Engineer: A methionine on a helix of our target, a bacterial N-acetyltransferase, sits beneath a cluster of hydrophobic side chains from a 74-residue minibinder.

The target is: MIRVVQKTDITKVADIWLDTNIKAHNFISAQYWESNYEMVKEMLLQAEVYVCESNGEIQGFIGLNGDYIEGIFVCDRLQSQGIGKLLLDFVKESRTQLSLNVYQKNTRAIHFYQREGFEIQNEGLDEATGEKDYVMTWR

The starting binder is: MSAGERARRYRAMRRIAPSFSRSVDARYRASRSPRGRRAARRAFATIRRFRREGDTDELLRLVLRFFFPGARLR

Analyst: That is the target's Met43, covered mainly by the binder's third helix. All structures and outcomes here are computed, not measured.

Engineer: What does G70P, in the binder's tail loop, do?

Analyst: Predicted binding is about the same, so the starting binder remains the working design. Glycine grazes the target's Asn101, while proline rests against Asn101, Val102 and Tyr103. Lost contacts with target Met39 and Tyr68 may offset that.

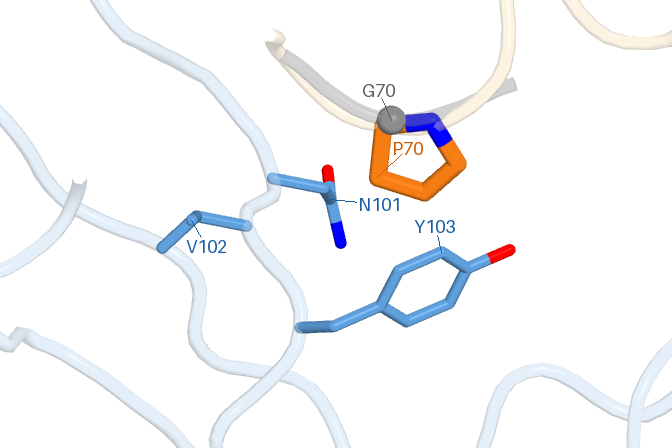
G70P beside target Asn101, Val102 and Tyr103, with the old side chain gray, the new one orange and target residues blue. Each close-up shows one of several predicted models, with close polar atoms joined by dashes; the text counts only contacts that most of the models share.

Engineer: And F20W and S23V in the first helix, with R35M in the second?

Analyst: The trio underperforms in silico and is dropped. Valine cannot reproduce serine's hydrogen bond to target Asn36, but the variant's placement is too uncertain to blame any one change.

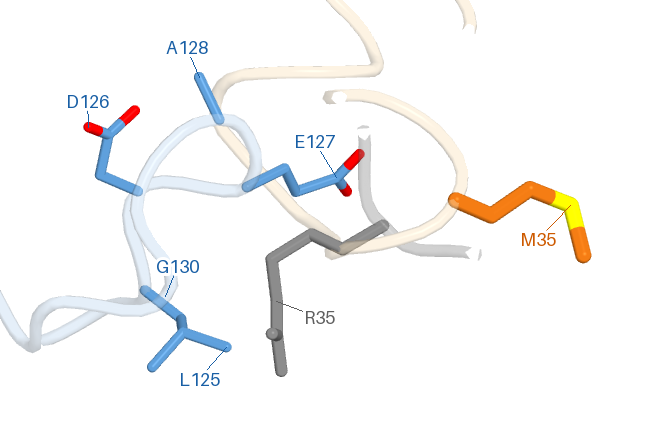
R35M, overlaid on the earlier pose, near target Leu125, Glu127 and Ala128.

Engineer: What about L73A in the tail?

Analyst: The modelled interface holds steady, and the change is not kept. In this design leucine only brushes the target around Ile72, Asn106 and Ala109, as does alanine, so there seems little to lose.

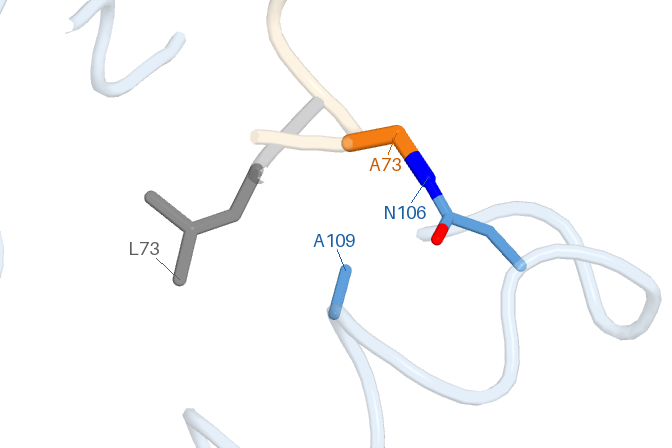
L73A near target Asn106 and Ala109, with the old binder overlaid on the new pose.

Engineer: How does L64M, in the third helix, fare?

Analyst: It is predicted to improve binding greatly and enters the working design. Methionine keeps leucine's contacts with target Met43 and Glu70 and adds Ala47 and Gly63. Its longer, unbranched chain probably fills space that leucine cannot reach.

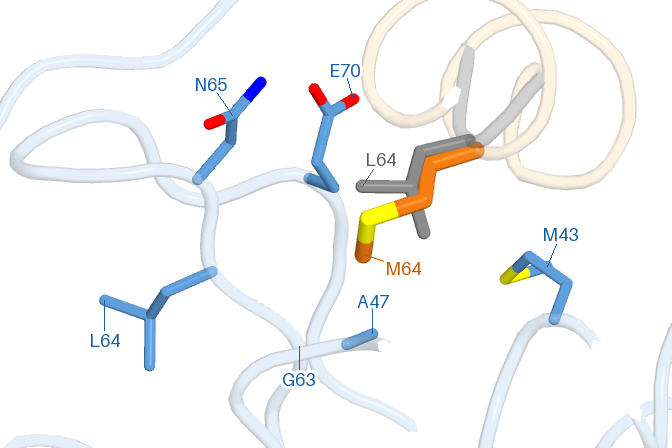
L64M among target Met43, Ala47, Gly63 and Glu70.

Engineer: And F67M, a turn along that helix?

Analyst: The modelled interface improves, so this carries forward. Both residues make a backbone hydrogen bond to target Trp17 and lie against Trp17, Asn36, Met39 and Val40, though methionine gives up Tyr32. The binder's Ala71 gains a backbone bond with target Asn101, so a flexible side chain may let the tail settle differently.

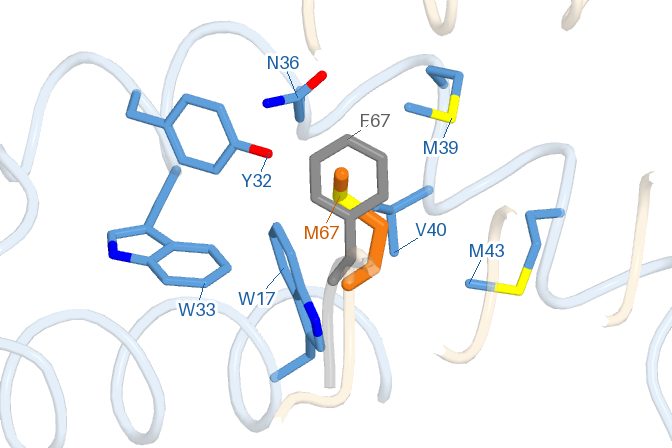
F67M among target Trp17, Tyr32, Asn36, Met39 and Val40.

Engineer: What comes of S21E in the first helix, with A71G and R72G in the tail?

Analyst: This variant outperforms the working design in silico and replaces it. Position 21 has no lasting target contact either way. Position 71 switches its backbone bond from target Asn101 to Ile72, while position 72 gives up its bonds to Ile72 and His25. The binder's Pro69 now bonds to target His25. Glycine's freedom may let the tail rearrange, but no single change can take the credit.

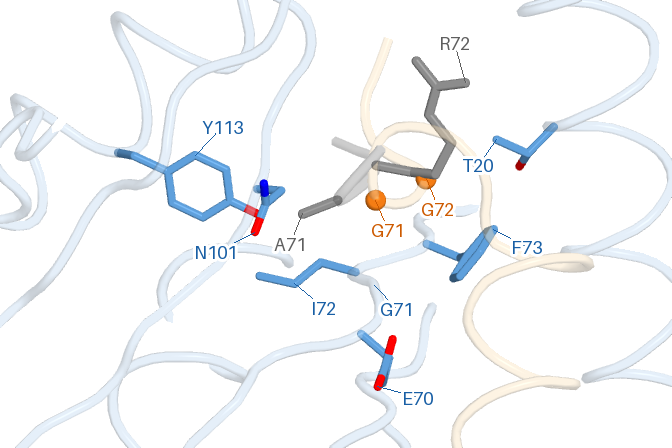
A71G and R72G near target Ile72, Phe73 and Asn101.

Engineer: What does L73R do in this tail?

Analyst: It is predicted to impair binding, so leucine stays. The binder's Leu73 now pairs its backbone with target Ile72 and nestles against Ile72, Ala109, Phe112 and Tyr113. Arginine only skims this largely nonpolar patch here, and the lost packing probably matters.

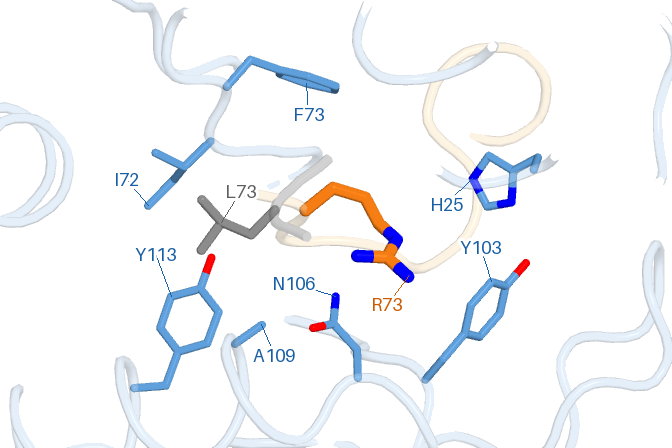
L73R near target Ile72, Asn106, Ala109 and Tyr113.

Engineer: How about F66Q in the third helix?

Analyst: The modelled interface deteriorates, and the change is discarded. Phenylalanine has no stable target contact and glutamine merely grazes target Tyr32, so direct contacts don't explain it. The binder's Phe68 loses target Phe61, which may indicate an indirect effect.

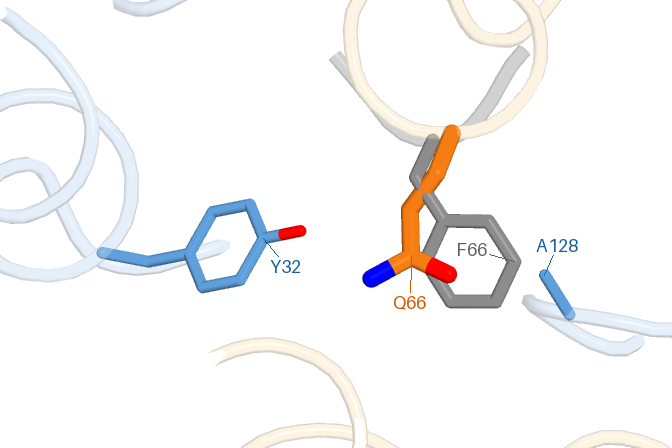
F66Q with target Tyr32 and Ala128.

Engineer: And R61A, in the same helix?

Analyst: It performs about equally in silico, and the working design stands. Arginine leans on target Asn65, which alanine hardly reaches, so that contact looks dispensable.

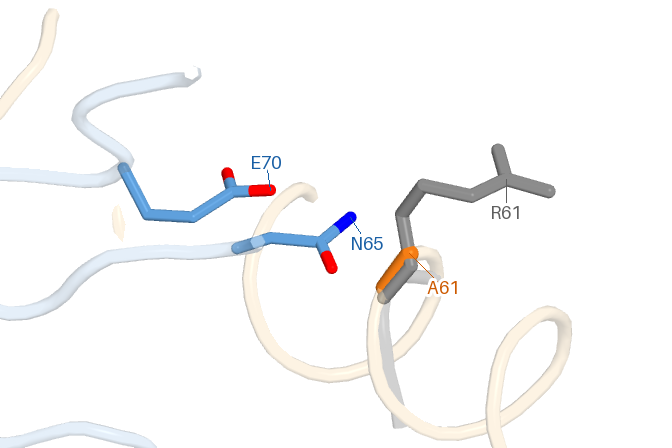
R61A beside target Asn65 and Glu70.

Engineer: What happens with R74I, at the tail's tip?

Analyst: It underperforms in silico and is set aside. Arginine lies against target Lys23 and Ala24 and forms a salt bridge with Asp76. Isoleucine moves to the target's Ile72, Phe112 and Tyr113, and the binder's Gly71 loses its backbone bond. The new hydrophobic contacts apparently don't repay those losses.

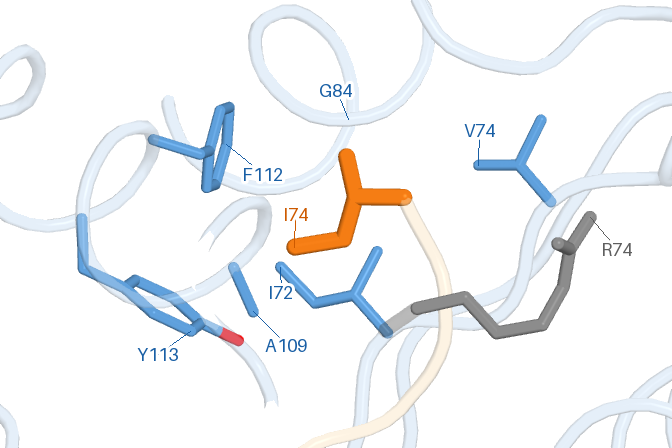
R74I near target Ile72, Phe112 and Tyr113, with the old binder overlaid on the new pose.

Engineer: What of G36A in the second helix?

Analyst: Predicted binding hardly moves, so glycine stays. The added methyl group makes only glancing contact with the target's Glu127 and Ala128 loop.

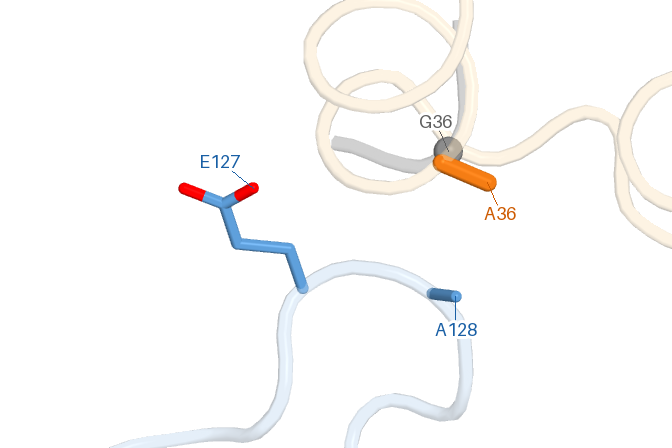
G36A beside target Glu127 and Ala128.

Engineer: And R65L in the third helix?

Analyst: The modelled interface deteriorates sharply, and arginine is retained. It lies along target Tyr68 and Glu70 and forms a salt bridge with the latter. Leucine scarcely reaches Glu70, suggesting that this spot needs length and positive charge.

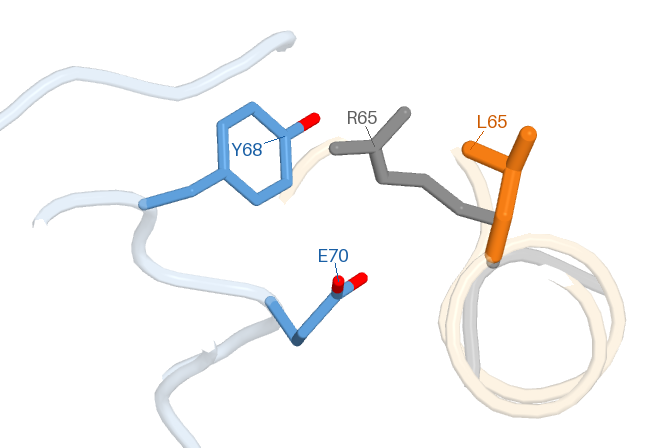
R65L beside target Tyr68 and Glu70.

Engineer: How does G72A in the tail turn out?

Analyst: It is predicted to impair binding and is not adopted. Alanine gains packing against target Phe73, but the binder's Gly71 loses its bond to target Ile72, and binder Phe68 loses target Phe61. The tail may need a backbone shape that glycine adopts more easily.

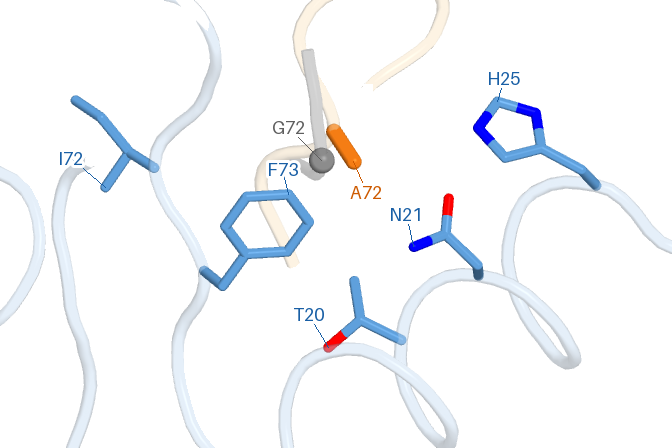
G72A near target Thr20, Ile72 and Phe73.

Engineer: Suppose a round combines G36A, F66Q and L73R?

Analyst: That variant underperforms badly in silico and is dropped. The binder's Gln66 hydrogen-bonds to target Tyr32, and its Arg73 forms a salt bridge with target Asp76. However, leucine's hydrophobic packing and backbone bonds vanish, as does binder Leu60's contact with target Met43. The polar gains seem a poor trade, though each change's share is unclear.

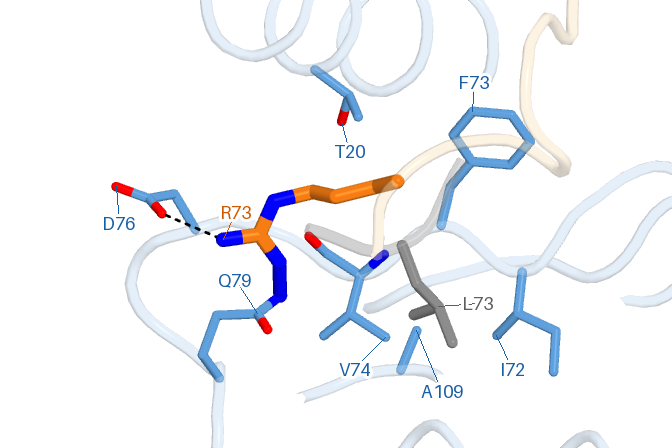
L73R in the combined variant, near target Thr20, Asp76 and Gln79.

Engineer: And L73R with Y28L in the first helix and A40F in the second?

Analyst: The modelled interface comes out about level, leaving the working design unchanged. Here arginine does lie against target Ala109, Phe112 and Tyr113. The binder's Phe40 gains target Ala128, while position 28 has no steady contact. Arginine's long chain may partly substitute for leucine, or the other changes may compensate.

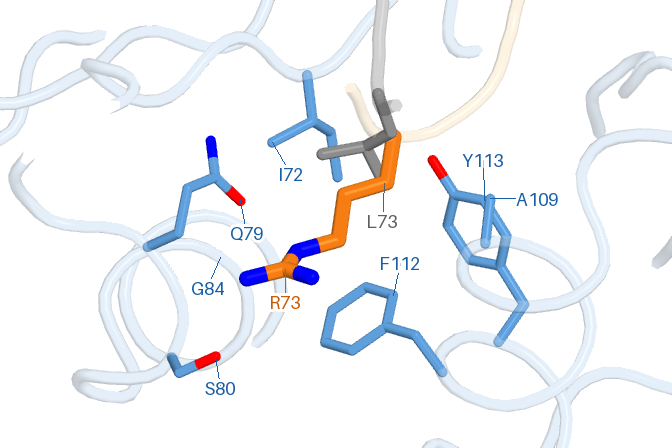
L73R in this combination, near target Ala109, Phe112 and Tyr113.

Engineer: What about L73V alone?

Analyst: Valine is predicted to impair binding, so leucine remains. Although hydrophobic, it is shorter and only brushes target Ile72, Val74 and Arg108. The binder's Gly71 backbone bond and Arg74 salt bridge also disappear. Reach and shape appear to matter here.

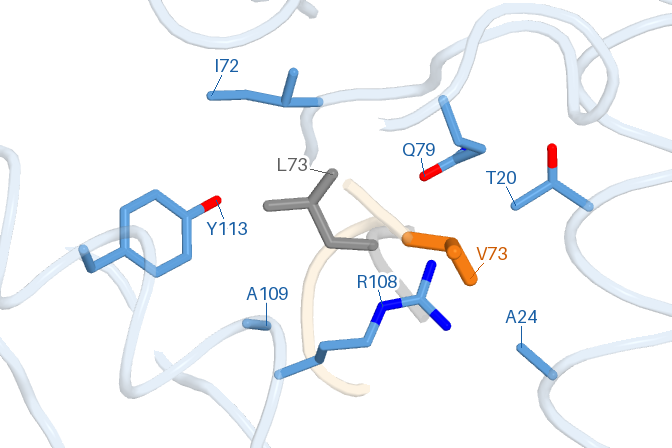
L73V near target Ile72, Arg108, Ala109 and Tyr113.

Engineer: And I16G in the first helix?

Analyst: The modelled interface deteriorates severely, and the change is rejected. Isoleucine covers target Met39, Glu42 and Met43, whereas glycine just grazes Met39. The binder's Arg15 also loses its salt bridge to target Glu42. Glycine probably leaves a gap and may loosen the helix.

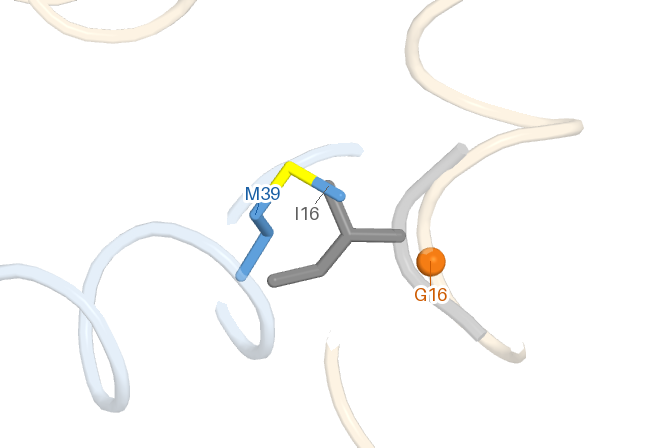
I16G beside target Met39, with the old binder overlaid on the new pose.

Engineer: Which design is best overall?

Analyst: The one carrying S21E, L64M, F67M, A71G and R72G. It far outperforms the start in silico, and its interface is predicted with confidence.

Its sequence is: MSAGERARRYRAMRRIAPSFERSVDARYRASRSPRGRRAARRAFATIRRFRREGDTDELLRLVMRFMFPGGGLR

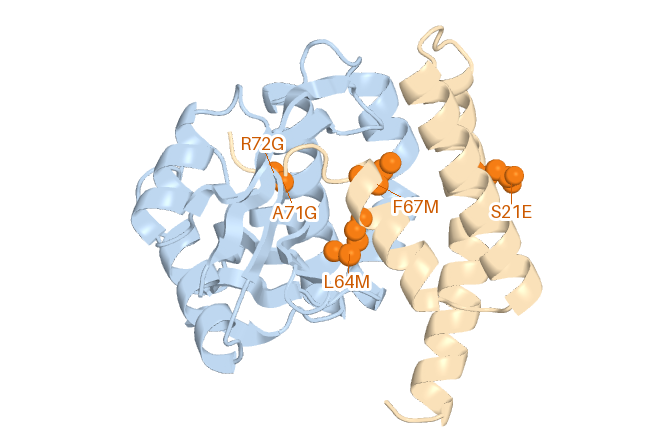
The final complex, with the target pale blue, the binder pale orange and side chains that differ from the start as orange spheres.

Engineer: So what does this target want from a binder?

Analyst: The predictions favor hydrophobic cover over the target's Trp17, Met39 and Met43, supplied by the binder's Ile16 and Phe68 and by flexible methionines at 64 and 67. Around that core, binder arginines meet target acids: Arg65 with Glu70, and Arg74 with Asp76. Arg15 and Arg42 pair likewise with Glu42 and Glu127, though neither is tested, nor is Phe68.

In the binder's tail, the predictions favor glycines at 71 and 72, backbone pairing with the target's Ile72, and a leucine at 73 reaching the target's Ala109, Phe112 and Tyr113. They argue against stripping the side chain from binder position 16, making 65 or 74 nonpolar, putting alanine at 72, or shortening 73 once it is seated. They also favor keeping the binder's Phe66, even though it has no steady contact with the target.